# Redesigning a minibinder for a bacterial IS200-like transposase domain

The starting design was a 66-residue helical minibinder lying against a mostly helical surface of a bacterial transposase IS200-like domain-containing protein.

Target: MPIRSTTFKSNHYYHIYNRGNNRQKIFFERDNYLYFLTKLREHLVEKGIEIIAYCLMPNHYHLLIFLNNDKLSESMQKLSLSYTKAINKRYERVGSLFQGRFQSILVDKDEYLLHLSRYIHLNPINANLVNKPEDWEYSSYREYISLRDGTLPNHNRILSPISDINCYRLFVEDYCESDEQIIKHLMLES

Starting design: QSDDLLHQYRIAYLMAKLHYDRAAERLAELDDPDSPEARRLRRRMARAREIMEQAEQAMREELARQ

Backbone model:
């Protein structure tokens, strides 16, 4: 069967998104979020796909990735299947958890990458789940501002020794509505 | 490798430029140019400019190695 819809380019950045069927929750309790993070490590990071930033929301998720192979579709399929199987077993559900295949958008400019990382980290604020982005446990933001030593996100594609640690925090805190227009074409349903 | 370094330096430059531009915007909106807030914004702009210069120098040095 020929591949018809998307050819992913190695050595490129992508914004990845999926959501629950009928906008239903895909994470019901803390252990679900943590399990999904272990599956992100197993099926993406350990297979050479770098996770730059992430945010897990009750009914959807966002990933910013750097793809250095041609296995994205395979990795995402294994991630979704393994997570869905565990959730269905734990909560005695049947059927799909996610609304179809993941969505993806190529991020082809460094400026877009930078702004999109902020958008992803601010998603819990924009959804009125927390008042400060560091209060959402299930995003990579705490690693970005050195409040957590997790190794799942590779923040070195955004942070550098030239920028001090507070540069990124200030960048996120300086967000205003006009900044959204810069990456409007890269935003997925949130 | 060297592309990774150039990318890091470019991101550092872009972030610092955004800080500079935002601080300059806020400074232009203040009524009192000698207020403590105005002085804080000018210090932010100076720091941002320093980072931009460091990033530009790092990029020039890396390109010279290639």
């Amino acid at each position: 069967m020929p591949i018809r819809s998307t050819t992913f380019k190695s050595n490129h950045y992508y914004h990845i998104y999926n959501r629950g069927n009928n906008r239903q929750k895909i994470f019901f309790e803390r252990d679900n979020y943590l399990y999904f993070l272990t599956k992100l490590r197993e099926h993406l990071v350990e297979k050479g796909i770098e996770i730059i930033a992430y945010c897990l929301m009750p009914n959807h998720y966002h990933l910013l990735i750097f793809l250095n192979n041609d296995k994205l579709s395979e990795s995402m399929q294994k991630l979704s299947l393994s997570y869905t199987k565990a959730i269905n077993k734990r909560y005695e559900r049947v059927g799909s958890l996610f609304q179809g295949r993941f969505q993806s958008i190529l991020v082809d400019k460094d400026e877009y990458l930078l702004h999109l990382s902020r958008y992803i980290h601010l998603n819990p604020i924009n959804a009125n789940l927390v008042n400060k982005p560091e209060d959402w446990e299930y995003s990579s933001y705490r690693e970005y501002i050195s409040l957590r030593d997790g190794t799942l996100p590779n923040h070195n594609r955004i942070l550098s020794p030239i920028s001090d640690i507070n540069c990124y925090r200030l960048f996120v805190e300086d967000y205003c509505e006009s900044d959204e227009q810069i990456i409007k074409h890269l935003m997925l349903e949130s | 490798q060297s592309d990774d370094l150039l990318h890091q330096y470019r991101i550092a430059y872009l972030m610092a430029k955004l800080h500079y531009d935002r601080a300059a915007e806020r400074l232009a909106e203040l009524d009192d140019p000698d207020s403590p807030e105005a002085r804080r914004l000018r210090r932010r702009m100076a720091r941002a400019r320093e980072i931009m210069e460091q990033a530009e120098q790092a990029m020039r040095e890396e390109l010279a190695r290639q």

All structures and binding outcomes here were computed, and none came from measurement. Below, Y13 and residues numbered above 100 belong to the target, and the rest to the binder.

The binder's first helix made most contacts. Its I11, M15, L18 and H19 covered a hydrophobic patch around target L114, C167 and F171. At one end, D4 paired with target R157 and R10 with D110. At the other, R22 and the second helix's R44 and R47 met target aspartates.

## Step 1: Q8M, I11V, I51M

Q8 hydrogen-bonded to the target's N156 backbone, I11 rested against D110, L114 and I158, and I51, on the second helix, grazed I162 and C167.

Computed binding went down, so the start remained the working design. M8 lay against S160 and P161 without the hydrogen bond, V11 kept the same partners, and M51 reached S163 and C167. The missing bond or valine's smaller bulk may have outweighed the added packing.

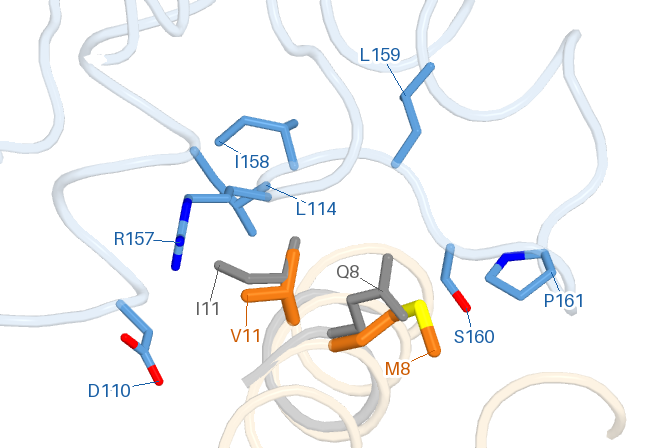
I11V and Q8M near target L114, I158 and S160, with old side chains gray, new ones orange and target residues blue. Throughout, dashed lines are the polar contacts of just the one model drawn; some don't hold up in repeat predictions, and the text doesn't count them.

## Step 2: L14K, R22M, R47N, A58V

L14 touched target D110 and E111, while A58 brushed I162. R22 bonded to the D174 backbone and formed a salt bridge with D179, as R47 did with D164.

The set was predicted to be strongly deleterious and was dropped. No reliable binding pose emerged, but removing arginines that faced acidic residues plausibly cost electrostatic attraction.

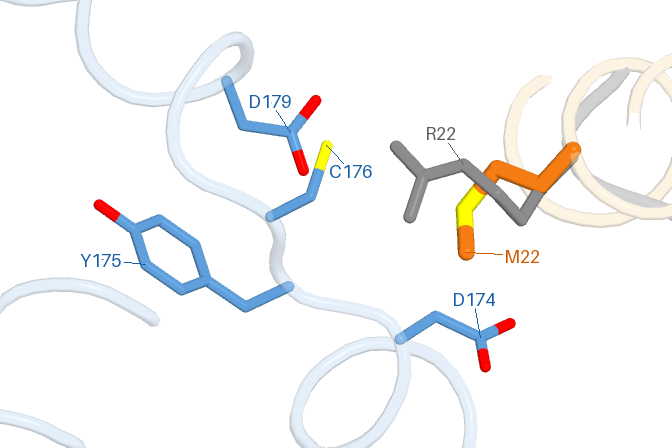
R22M near target D174 and D179, with the variant overlaid on the earlier pose.

## Step 3: H7E, M15L

H7 hydrogen-bonded to target Y13, D110 and the R157 backbone. M15 nestled among L114, C167, Y168 and F171.

The pair was predicted to be neutral and was not kept. E7 gained a salt bridge with R157 but sat near the like-charged D110, effects that may have cancelled. L15 retained most of methionine's hydrophobic neighbours.

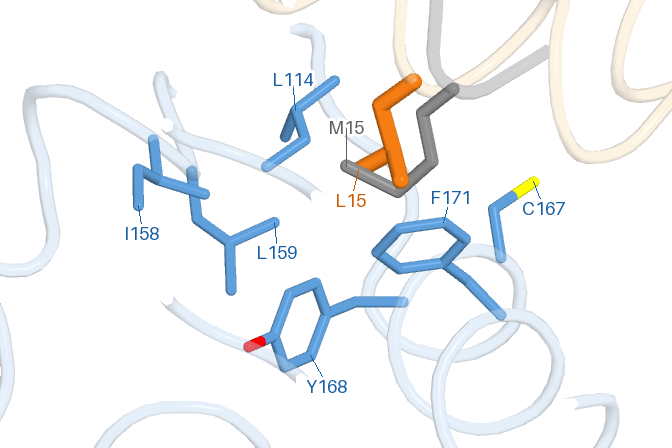
M15L beside target L114, Y168 and F171.

## Step 4: H7D, H19I, A58R

H7 had its polar network around target Y13, and A58 scarcely reached I162. H19 contacted C167, L170 and F171 and bonded to the C167 backbone.

Predicted affinity increased, making this the working design. I19 sat against C167 and F171, and R58 against I162, while D7 lost histidine's bonds and approached the acidic D110. Better nonpolar packing at 19 or 58 may have outweighed that apparent cost.

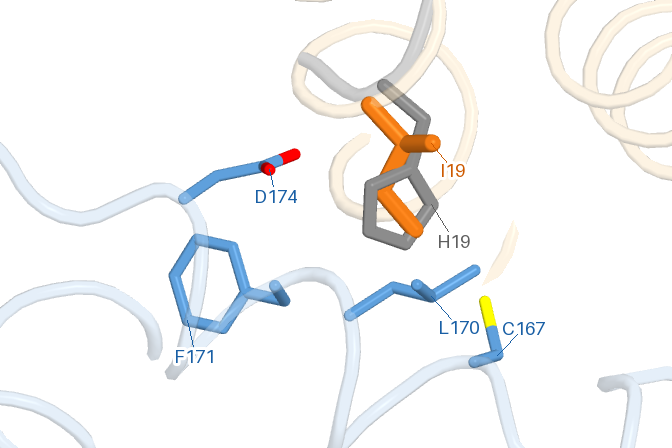
H19I beside target C167, L170 and F171.

## Step 5: I11H, R44V

I11 lay against target D110 and I158. R44 touched L170 and paired with D174.

The result was a predicted loss, and neither mutation stayed. H11 hydrogen-bonded to D110 and the R157 and I158 backbones, while V44 kept only L170. The new bonds perhaps failed to repay burying a polar ring and losing a salt bridge.

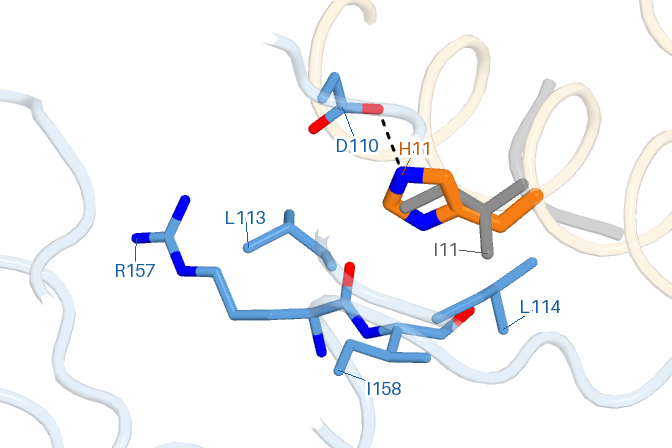
I11H beside target D110, R157 and I158.

## Step 6: L14T, I19L

In the working design, L14 touched only target D110, and I19 met C167 and F171.

Computed binding went up, and both mutations were carried forward. T14 contacted D110, E111 and L114, and L19 added L170, although R47's salt bridge disappeared. Leucine branches farther from the backbone than isoleucine and may have fitted better, but either mutation could account for the result.

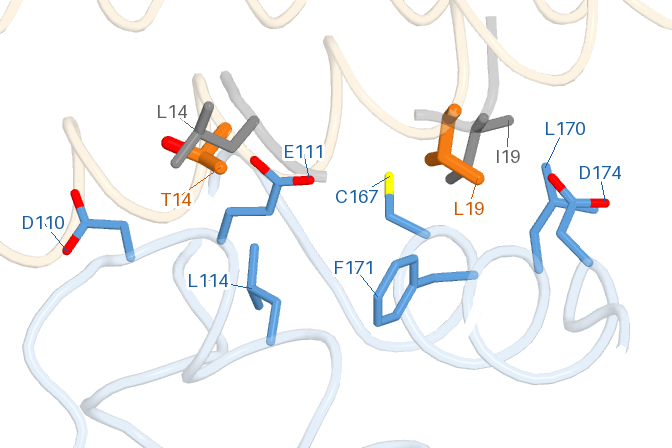
I19L and L14T near target E111, L114, L170 and F171.

## Step 7: R10N, A12Q, M15I, R22I

R10 paired with target D110 and R22 with D179. Between them, A12 faced I162 and M15 occupied the hydrophobic patch.

Predicted affinity decreased sharply, leaving the working design unchanged. The variant could not be placed with confidence. Losing salt bridges on both sides of the patch was a plausible cause.

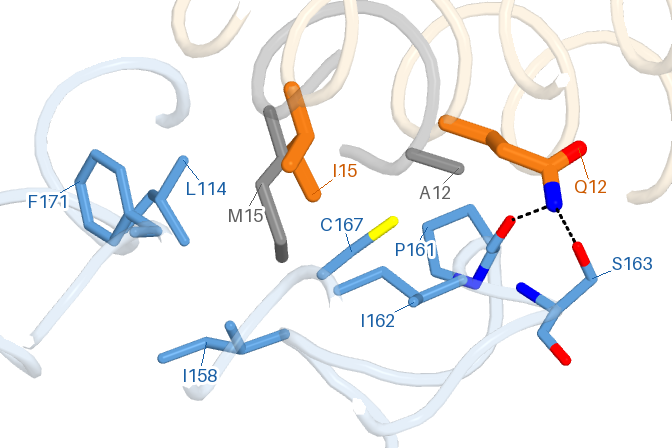
M15I and A12Q near target L114, I162 and F171.

## Step 8: I11V, A12I, R22Q, R58E

I11 contacted target D110, L114 and I158, A12 and R58 both touched I162, and R22 held D174 and D179.

A large predicted loss ruled this set out. Its pose was too uncertain to interpret, though replacing arginines with glutamine and glutamate probably made the binder less suited to this acidic surface.

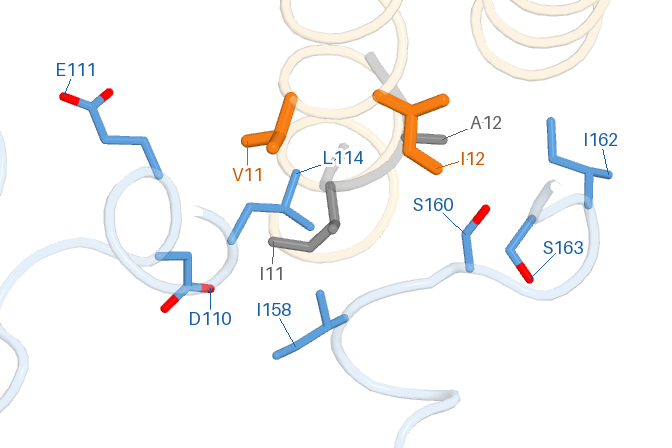
I11V and A12I near target L114, I158 and I162.

## Step 9: I11E, L19I, R22Y

I11 and L19 flanked the patch, at target L114 and L170 respectively, while R22 engaged D174 and D179.

Computed binding went down steeply, and the variant was discarded. No dependable pose was found. A charge beside hydrophobic residues, the missing arginine and the return to isoleucine could each have contributed.

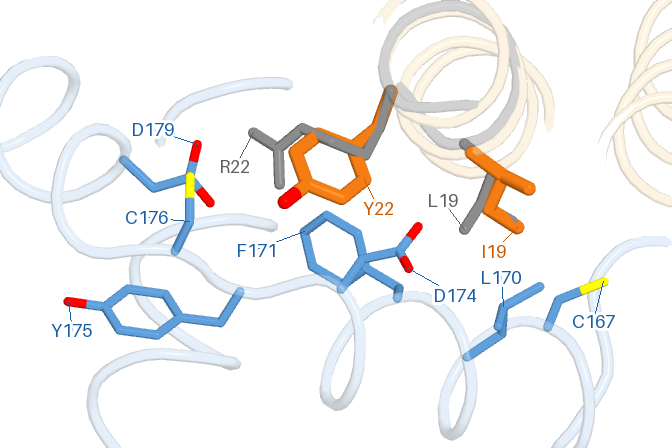
R22Y and L19I near target F171, D174 and D179, with the variant overlaid on the earlier pose.

## Step 10: I11Q, R22V, R26K

I11 sat against target D110, L114 and I158. R22 and R26 both bonded to the D174 backbone, forming salt bridges with D179 and D174 respectively.

These mutations were predicted to be strongly deleterious and were set aside. Q11 bonded to the D110 backbone but left L114, V22 merely touched D174, and K26 kept only its salt bridge. R10 also lost D110, suggesting a weaker hold at both ends.

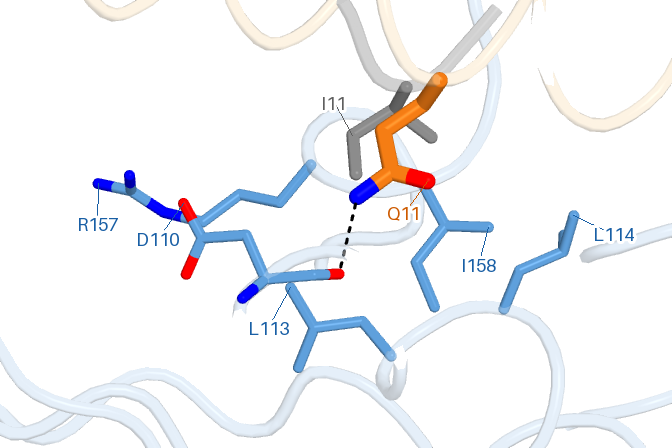
I11Q beside target D110, L114 and I158.

## Step 11: T14N, L19V, R22N, R44M

T14 met target D110, E111 and L114, and L19 spanned C167, L170 and F171. R22 and R44 paired with D179 and D174.

The predicted loss was large, so the working design stood. N14 and N22 hardly reached the target, V19 lost L170, and M44 touched L170 without a salt bridge. Thinner packing probably compounded the loss of charge.

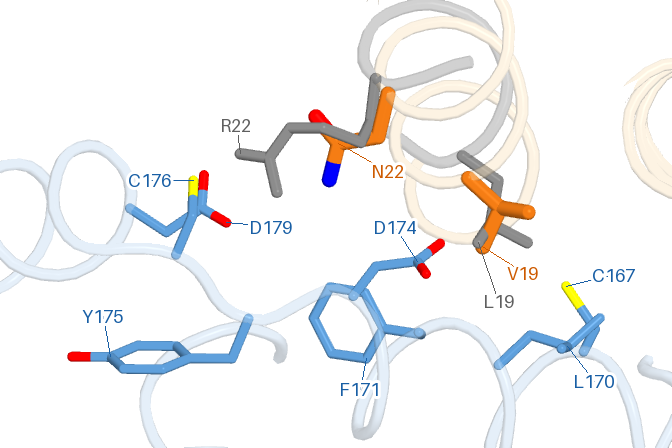
L19V and R22N near target F171, D174 and D179.

## Step 12: I11T, A12Y, L19V, I51Y

I11 and L19 bordered the hydrophobic patch, A12 touched target I162, and I51 skimmed I162 and C167.

Computed binding stayed about level, and nothing was adopted. T11 kept only L114, V19 lost C167, and R10 lost its salt bridge. However, Y12 spread over L159, I162 and C167, and Y51 over D164, N166 and C167, so the aromatic rings may have compensated.

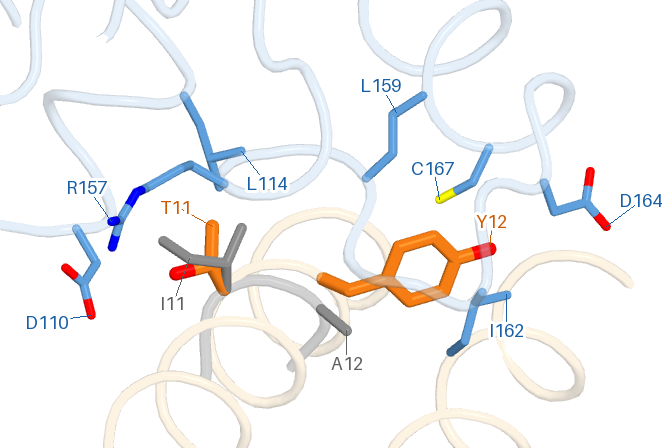
I11T and A12Y near target L114, L159 and I162.

## Step 13: L18F, I51V

L18 fitted among target E111, L114, H115 and F171, while I51 lay loosely by I162 and C167.

Predicted affinity decreased, and both were dropped. F18 kept H115 and F171 but traded E111 and L114 for D179, and V51 remained peripheral. The bulkier ring may have nudged the helix, since R10 and T14 lost packing against D110.

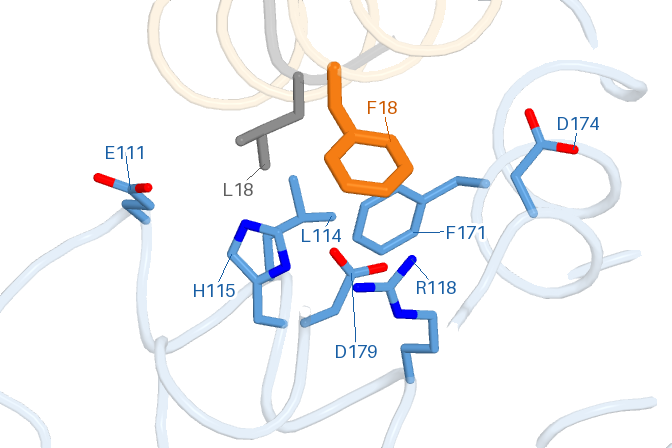
L18F beside target H115, F171 and D179.

## Step 14: T14I, M15L

T14 contacted target D110, E111 and L114, and M15 touched L114, C167, Y168 and F171.

This pair was predicted to be neutral, leaving the working design in place. I14 had the same partners, and L15 lost only Y168. Both positions apparently tolerated a side chain of similar shape or size.

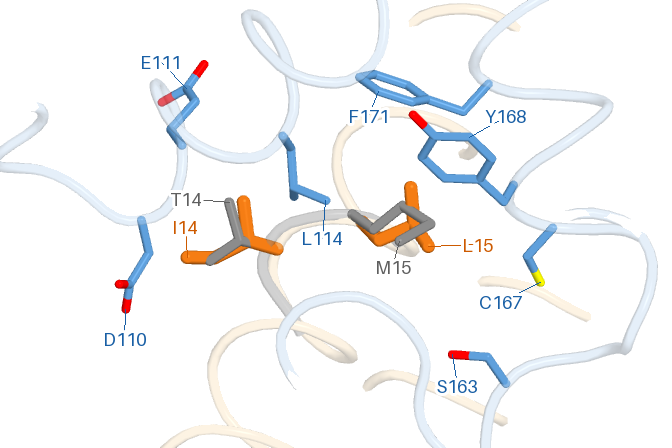
M15L and T14I near target E111, L114 and F171.

## Step 15: Q1S, M15L, I51K, Q54E

Q1 had no lasting target contact, and M15 sat in the hydrophobic patch. On the second helix, I51 grazed target I162 and C167, and Q54 leaned on I162.

The set was predicted to be beneficial and was kept. K51 lay along I162 and C167, bonded to the I162 backbone and formed a salt bridge with D164. S1 stayed free, L15 lost Y168 and E54 still touched I162. Lysine, with its nonpolar stem and charged tip, was the likeliest contributor, although it was never tested alone.

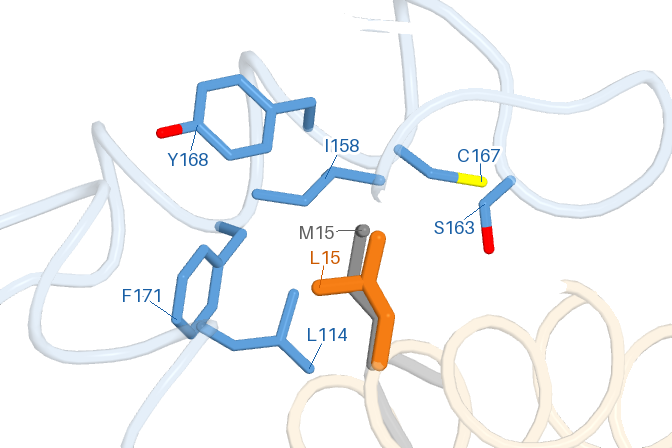
M15L beside target L114, C167 and F171.

## What the predictions favor

The best design combined Q1S, H7D, L14T, M15L, H19L, I51K, Q54E and A58R. It showed a large predicted gain over the start, with a confidently modelled interface.

Final design: SSDDLLDQYRIAYTLAKLLYDRAAERLAELDDPDSPEARRLRRRMARAREKMEEAEQRMREELARQ

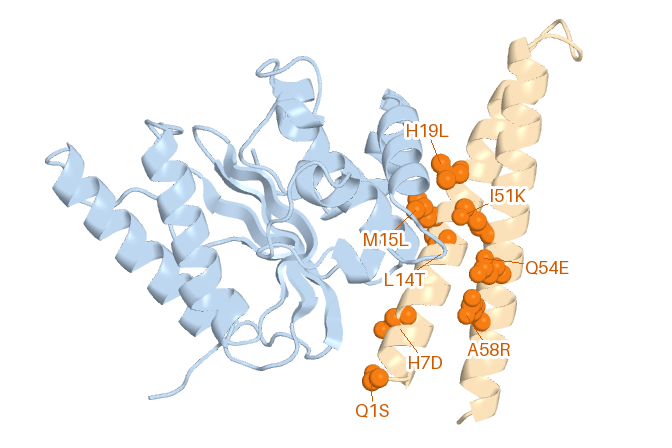
The final complex, with the target pale blue, the binder pale orange and side chains that differ from the start as orange spheres.

The predictions favored an aliphatic helix face over target L114, C167, L170 and F171: isoleucine at binder position 11, leucine or methionine at 15, and leucine at 18 and 19. Threonine or isoleucine suited position 14.

Around that core, they favored complementary polar groups: D4 for target R157, Q8 for the N156 backbone, R10 for D110, K51 for D164, and R22, R26 and R44 for the acidic stretch containing D174 and D179.

The clearest change to avoid was replacing R22. Every variant that did so showed a large predicted loss, though each also carried other mutations. With the same caveat, the predictions discouraged removing R44's charge, putting phenylalanine at 18, or making position 11 smaller or polar without adding packing elsewhere.